Nanobody edits at a helix and loop of a Roadblock/LAMTOR2 protein

A lone phenylalanine stands out among the aspartates, lysines and arginines of this site on a Roadblock/LAMTOR2 domain-containing protein from Nitrososphaerota. All structures and binding changes described here were computed, and none was checked by experiment.

Target sequence: MPASDDLDKLCDRIFAADSNIRFVGAIDKMGTLVAGGMRKGIKPLEPREDRRKLYLEFALRNAMRSEFDPEYGKTIYTMSEREKIKIASFPYGDYLILISIEKKAQHDKVIAKVLKLLLD

Starting nanobody: QVQLQESGGGLVQAGGSLRLSCTTSGFTFESKLLSWFRQAPGEEREFVGRISWLTDRTRYADSVKGRFTISRDNAKNTFYLQMNSLKTEDTAVYYCAAFDTITDKDYWGQGTQVTVSS

Here is the predicted structure of the unmutated complex.
């Protein structure tokens, strides 16, 4: 079954919101990328063979953190800043929206734009 | 004013090939999600395939995967649907569409008939 029309449109809307976004993807609970991808012309930092593993690790981390939802409330987003890249994730229904952001971007501004699109 | 117009439809024998064109005016392909849909008589419009300008990623319906290919020519403001190994169940009116990620608007063409005969 193809990914829903809404997910394809959502991923491209997020991409269009900020030129510093390198990747937008909708990841299911099995770590499958069901919509989105890398911005045209940008090469991923990780090897291709490791991408499925990476997506699954993000999905599992989100699931493990949700165990504390009664105590802390639901996750709005998470963000990791690494030496070469910034990565943020946003729970969205049965999916995890994963974005990567250029290191020198003001990530707080990018995240705010993405949150507006998701709460729309 | 944004306009989309399909061309290249017609009658073709099963196993044959046909290339549809969608000529656009009034916008550029930048930040657009470009799609093909089809509708057989008495059925709902169904997704065929699409390409994102932002990622160049394509996605196809399972029923056409491996047989149909989407491409674009930015200089001509035209995108295409190459249909190979056609089957009688591919008979439908084919529509091109563009989704503008800035305005959240869909634009549709008028449709072109494709008929696949045995």
């Amino acid at each position: 079954m193809p990914a829903s029309d809404d997910l394809d449109k959502l991923c491209d809307r997020i991409f269009a919101a900020d030129s510093n976004i390198r990747f937008v993807g909708a990841i299911d609970k099995m770590g499958t990328l069901v919509a989105g991808g890398m911005r045209k012309g940008i090469k991923p930092l990780e090897p291709r063979e490791d991408r499925r593993k990476l997506y699954l690790e993000f999905a599992l981390r989100n699931a493990m953190r949700s165990e504390f939802d009664p105590e802390y409330g639901k996750t709005i987003y998470t963000m990791s800043e690494r030496e070469k890249i910034k990565i943020a994730s946003f729970p969205y229904g049965d999916y995890l929206i994963l974005i990567s952001i250029e290191k020198k971007a003001q990530h707080d501004k990018v995240i705010a734009k993405v949150l507006k699109l998701l709460l729309d | 004013q944004v306009q989309l117009q399909e061309s290249g439809g017609g009658l073709v024998q099963a196993g044959g090939s046909l290339r549809l064109s969608c000529t656009t005016s009034g916008f550029t392909f930048e930040s657009k999600l470009l799609s093909w849909f089809r509708q057989a008589p008495g059925e709902e419009r169904e997704f065929v395939g699409r390409i994102s300008w932002l990622t160049d990623r394509t996605r196809y319906a399972d029923s056409v995967k491996g047989r149909f290919t989407i491409s674009r020519d930015n200089a001509k403001n035209t995108f295409y649907l190459q249909m190979n190994s056609l089957k009688t169940e591919d008979t439908a009116v084919y529509y091109c569409a563009a989704f503008d990620t800035i305005t959240d608007k869909d634009y549709w063409g008028q449709g072109t008939q494709v008929t696949v005969s045995s």

Numbering runs sequentially along each chain, without an antibody scheme. The target's F15 lay on a helical stretch with D5, D8, K9, D12 and R13, beside a loop running from G36 to K40. Every edit was made in the binder, on the best design so far, called the template.

1. R57->K left computed binding about the same, and the template stood. In CDR2, the arginine had hydrogen-bonded to the backbone of target L33 and G36 and rested against that leucine. Lysine kept only the G36 bond, suggesting that the other contacts added little.

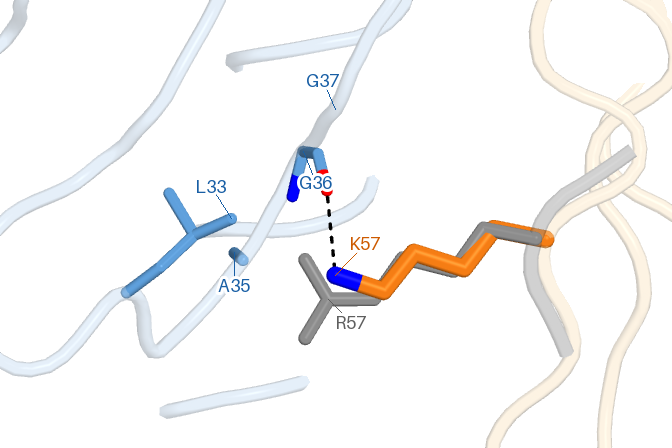
R57->K near target L33, G36 and G37, with the old side chain gray, the new one orange and target residues blue. Here and below, any dashes link polar atoms that lie close in one sampled model; the text counts only contacts that most of the models share.

2. T55->Y + F99->Y was predicted to weaken binding. In CDR2, Y55 gained a hydrogen bond to target D12 but gave up M38. In CDR3, Y99 lost touch with target R13, and binder D104 lost its salt bridge to that arginine. These losses may have outweighed the gain, though neither edit was tested alone.

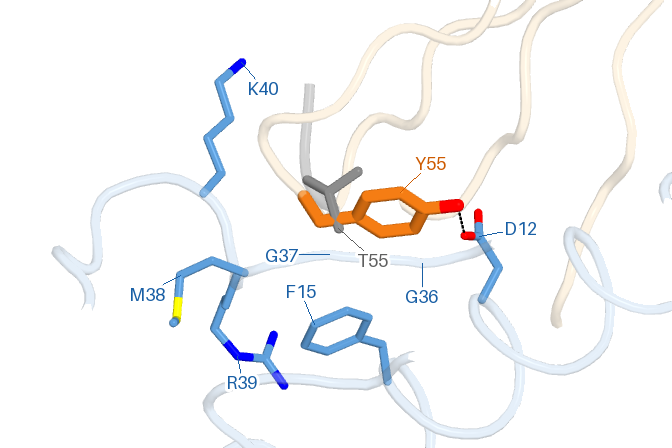
T55->Y beside target D12, F15 and the G36 to K40 loop.

3. F99->E sent computed binding sharply down. The phenylalanine had lain against target K9 and R13, and with glutamate no reliable complex emerged. Although both neighbors are positive, their long carbon stems probably suit a nonpolar ring better than an acid.

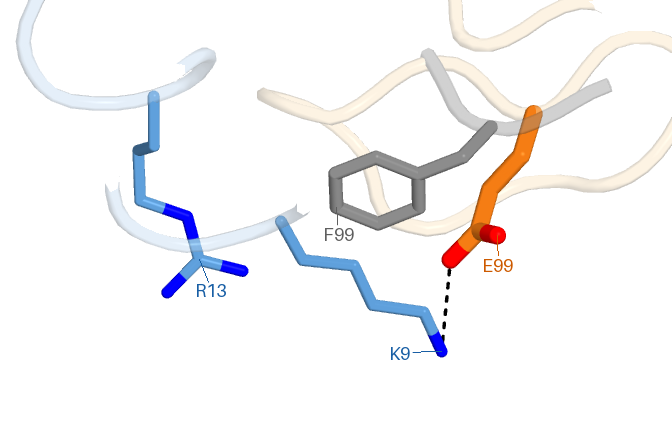
F99->E with target K9 and R13.

4. D106->S made the modelled interaction much weaker. This CDR3 aspartate had formed a salt bridge with target K9, and the variant could not be placed with confidence. Serine, short and neutral, presumably could not replace that charge pair.

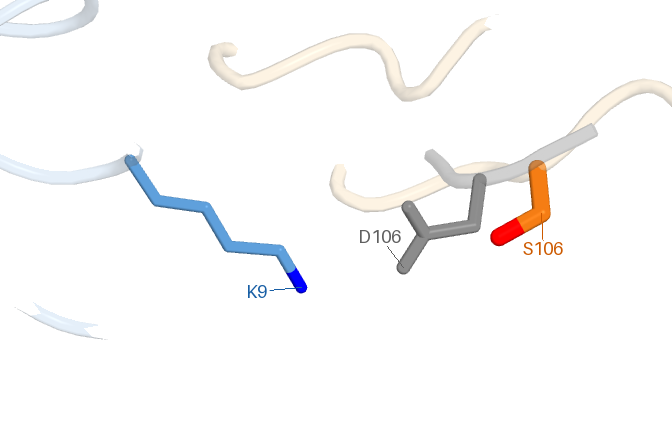
D106->S next to target K9.

5. L33->F was predicted to diminish binding greatly. The binder's leucine, in CDR1, had nestled against target D8 and K9. Phenylalanine gave no dependable pose, perhaps because a broad, rigid ring fits poorly so close to the helix.

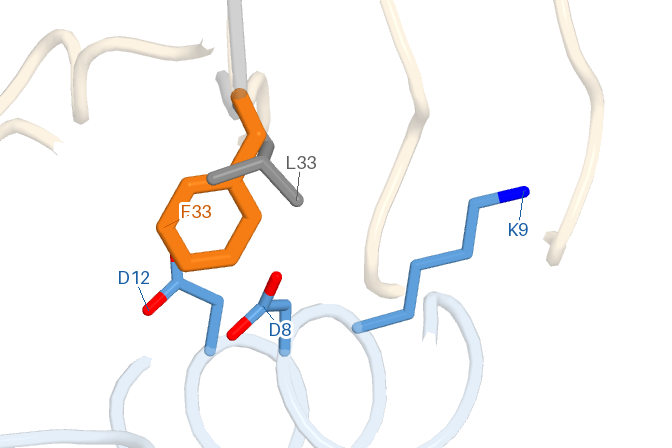
L33->F laid onto the template's pose, with target D8, K9 and D12.

6. With R59->Y, computed binding fell steeply. The CDR2 arginine had both touched target D8 and formed a salt bridge with it. Tyrosine has no positive charge to offer, which may explain why the binder's placement became uncertain.

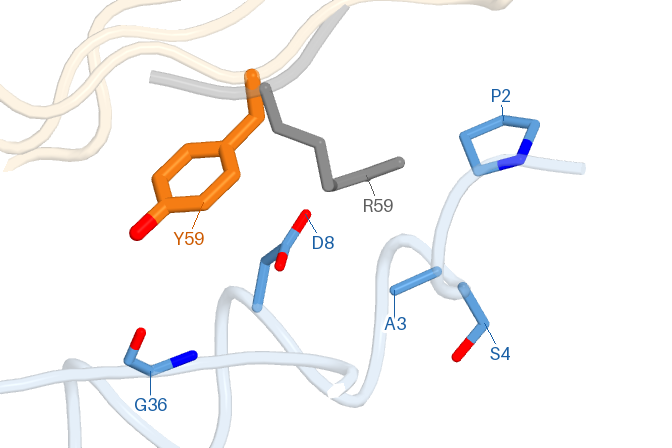
R59->Y superimposed on the template's pose, near target S4, D8 and G36.

7. T101->S + D104->N was predicted to strengthen binding, and both CDR3 edits entered the template. Serine stayed against target D12 but, in this model, no longer met R13. Asparagine still leaned on target R13, without the salt bridge. That bridge was apparently dispensable, but the contacts do not explain the gain, and neither edit can take sole credit.

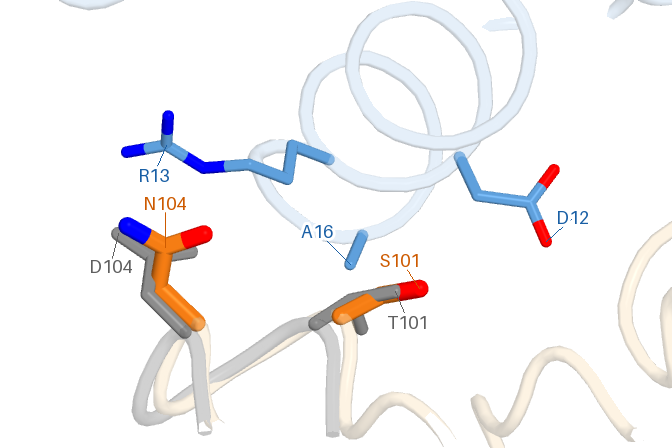
T101->S + D104->N facing target D12, R13 and A16.

8. R57->I made the modelled interaction stronger and was carried forward. Hydrogen bonds to the backbone of target L33 and G36 gave way to packing on G37. Binder L54 also reached target A16, while binder W53 stopped packing against target K40. Glycine leaves the backbone exposed, plausibly a good seat for a branched nonpolar side chain.

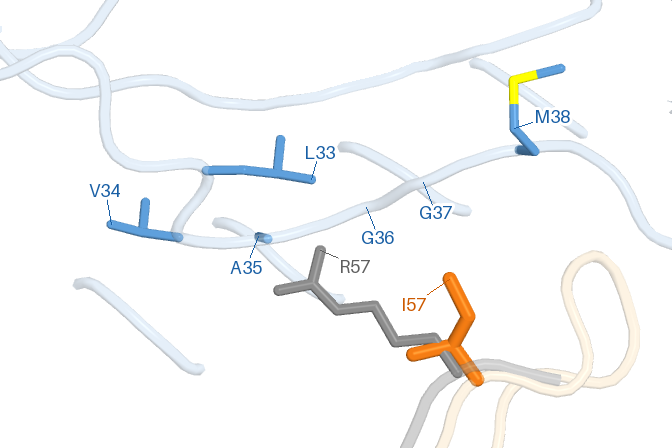
R57->I along target residues L33 to M38.

9. L33->Y + F99->Y lowered computed binding a great deal. Binder Y33 added a hydrogen bond to target D5, but binder R50 lost its salt bridge to the same aspartate. Y99 again held target K9 without R13. Either edit could be responsible, and the new hydrogen bond seems not to have repaid the losses.

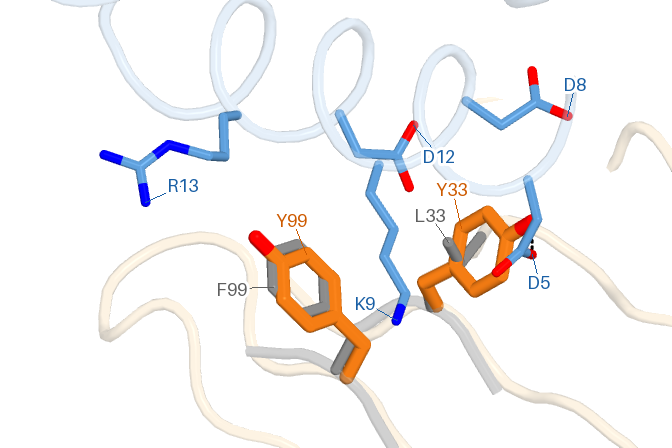
L33->Y + F99->Y against target D5, D8, K9 and R13.

10. For W53->Y + I57->T, the modelled interaction got weaker. In CDR2, position 53 lost its backbone hydrogen bond to target K40, and the tyrosine only grazed that residue. Threonine gave up the packing on target G37 and scarcely reached G36. Both changes may have loosened the hold on the loop.

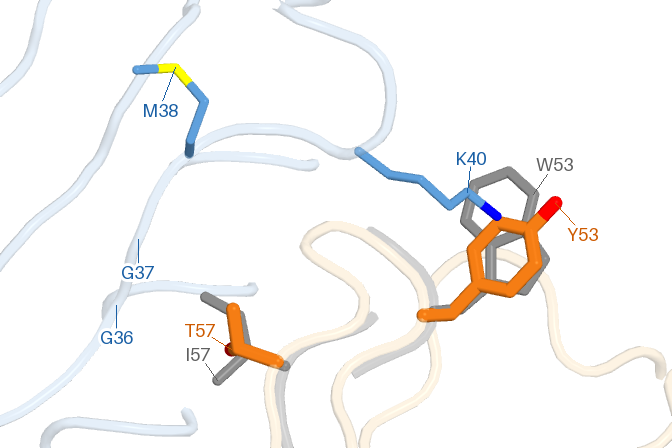
W53->Y + I57->T by target G36, G37, M38 and K40.

11. I57->S was predicted to diminish binding. Serine merely brushed target G36 where isoleucine had covered G37, although binder W53 regained its packing on target K40. This single edit suggests that a small polar group leaves too much of the loop uncovered.

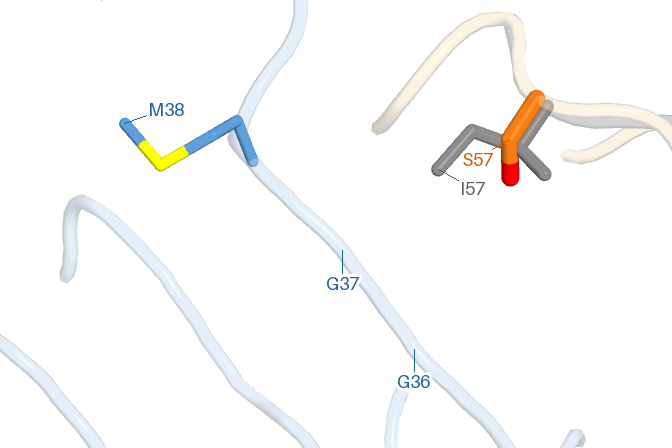
I57->S with target G36, G37 and M38.

12. K32->H + S101->E drove computed binding far down, leaving no credible pose. In CDR1, K32 had made only marginal contact with target D12, whereas S101 sat against target D12 and R13 in the current template. Glutamate may have crowded or repelled that aspartate, but the histidine's share is unknown.

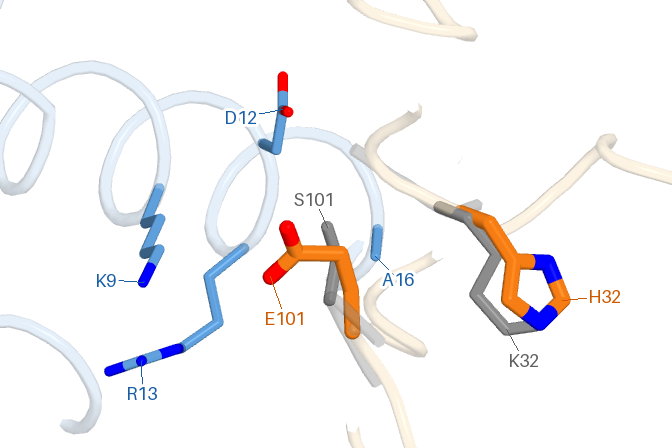
K32->H + S101->E near target K9, D12 and R13.

13. S52->D + D56->G was predicted to weaken binding severely. In CDR2, S52 had hydrogen-bonded to target D12, and D56 had rested on target K40. No trustworthy arrangement was found for the variant. An acid facing another acid is a likely cause, and glycine may also have made CDR2 too flexible.

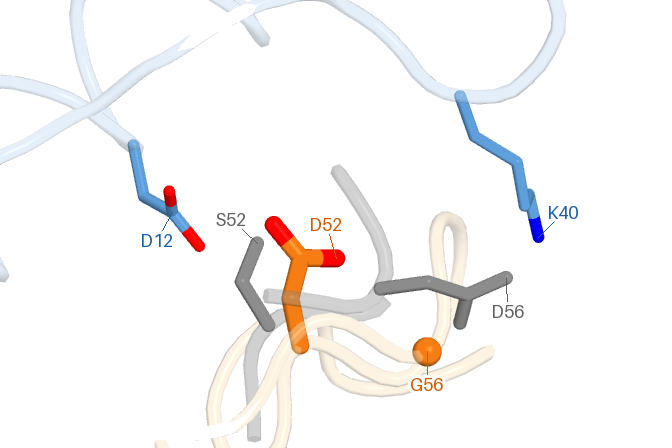
S52->D + D56->G laid onto the template's pose, with target D12 and K40.

14. After L33->N, the modelled interaction was far weaker. Leucine's snug contact with target D8 and K9 gave way to an ill-defined complex. Together with the aromatic variants, this polar one suggests a need for a nonpolar side chain of moderate size.

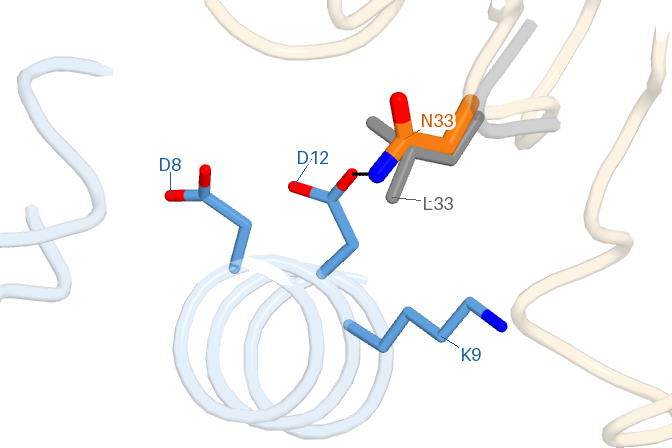
L33->N beside target D8, K9 and D12.

15. W53->E made essentially no difference to computed binding and was not kept. The backbone hydrogen bond to target K40 survived, and binder D56 gained a salt bridge to that lysine. A bond made through the backbone can tolerate quite different side chains, although it had lapsed in the variant carrying Y53.

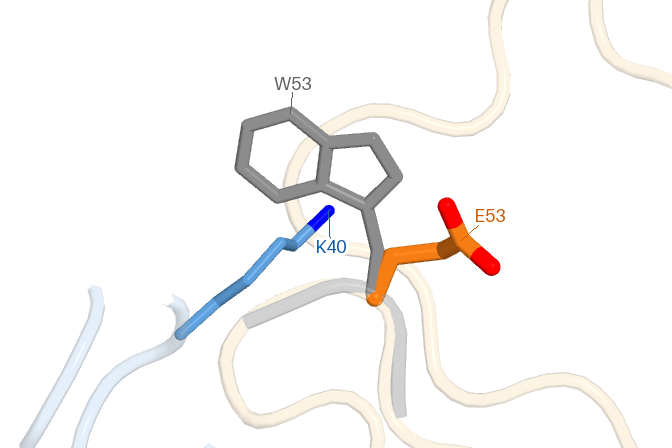
W53->E next to target K40.

16. T55->Y + N104->W was predicted to diminish binding drastically. Threonine had fitted against target F15 and M38, and asparagine against target R13. With two bulky rings in their place, the binder had no convincing position. Crowding is plausible, but cannot be assigned to either edit.

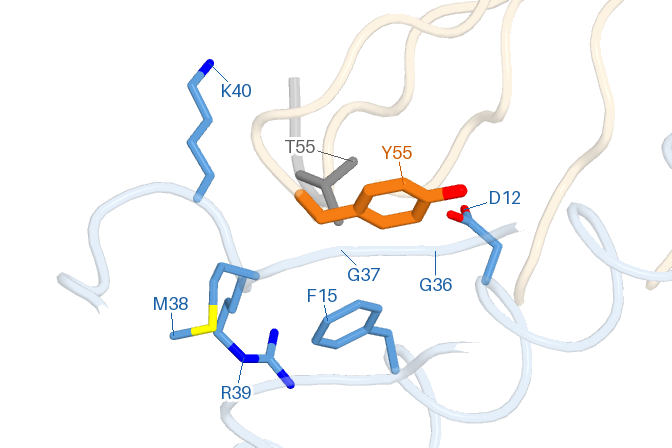
T55->Y among target D12, F15, G37 and M38.

17. With F29->I, computed binding went down. Neither residue at this CDR1 position made steady contact with the target, and binder D56 even gained a salt bridge to target K40. The contacts do not account for the decline; the phenylalanine may support the shape of CDR1.

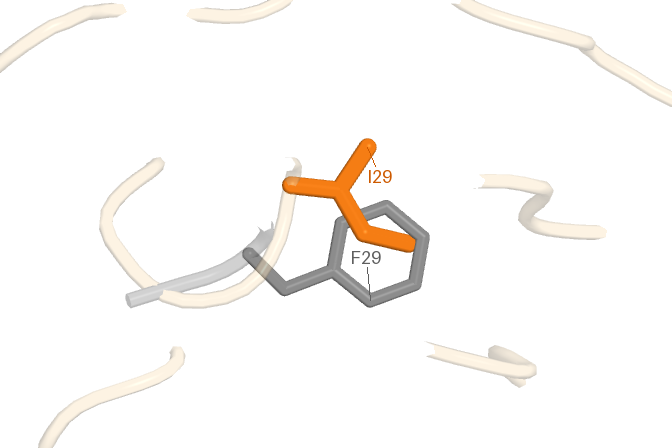
F29->I, with no target residue close enough to be drawn.

18. R59->K left the modelled interaction about as strong, so the template kept arginine. Lysine preserved the hydrogen bond to target S4 and the salt bridge to D8, adding packing on D8 and a bond to the backbone of target V34. Set beside the tyrosine variant, this points to positive charge as the requirement.

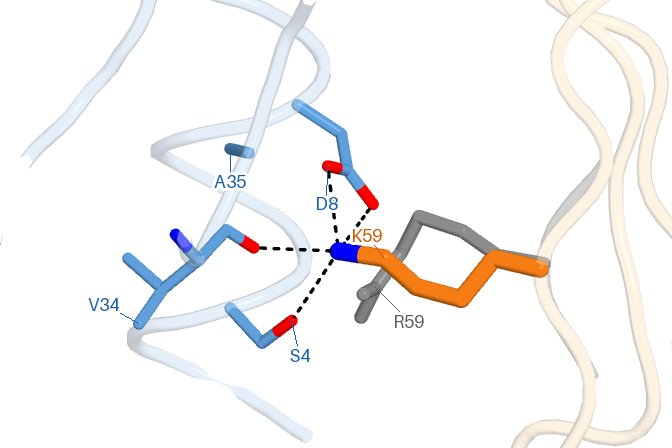
R59->K with target S4, D8 and V34.

19. L54->F was predicted to boost binding and joined the template. Like leucine, this CDR2 phenylalanine lay against target D12, F15 and A16 and shared a main-chain hydrogen bond with K40. Binder W53 regained packing on target K40, while binder I57 lost its contact with target G37. The larger ring probably covered the same patch more fully.

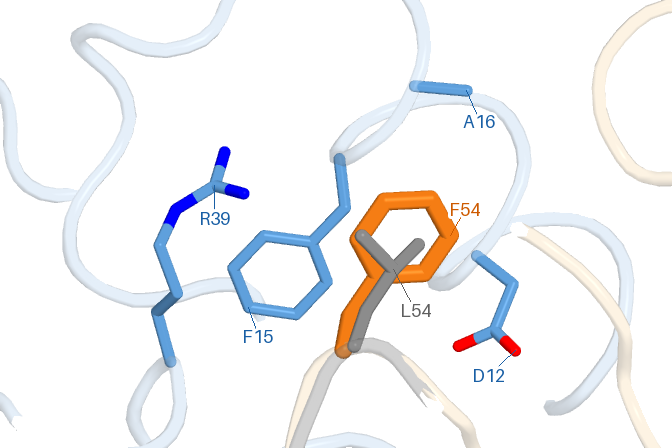
L54->F against target D12, F15, A16 and R39.

The best design overall carried L54->F + R57->I + T101->S + D104->N. Its predicted binding was far stronger than that of the start, and its interface was modelled with confidence.

Final nanobody: QVQLQESGGGLVQAGGSLRLSCTTSGFTFESKLLSWFRQAPGEEREFVGRISWFTDITRYADSVKGRFTISRDNAKNTFYLQMNSLKTEDTAVYYCAAFDSITNKDYWGQGTQVTVSS

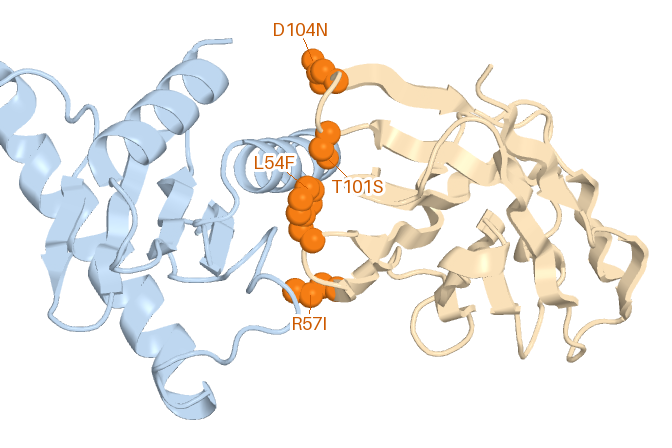
The whole final complex, with the target pale blue, the binder pale orange and side chains that differ from the start as orange spheres.

The predictions favor a binder that combines charge pairing with close packing along the helix. Arginine or lysine at 59 should face target D8, and aspartate at 106 should face target K9. Binder R50, never edited, bridged target D5 and D8. Leucine at 33 and phenylalanine at 99 supply nonpolar contact with the helix, while small neutral residues at 52, 101 and 104 suit the area around target D12 and R13, though these positions were varied only in paired edits.

Near target F15 and the loop, the models prefer phenylalanine at binder position 54, threonine at 55 and intact backbone hydrogen bonds to target K40. Isoleucine did best at 57, even though its contact did not persist, and binder F29 is worth keeping. The predictions argue against aromatic or polar residues at 33, an acid at 99, small polar residues at 57 and loss of charge at 59 or 106. Less certainly, they also disfavor acids next to target D12 and bulky rings at binder positions 55 and 104.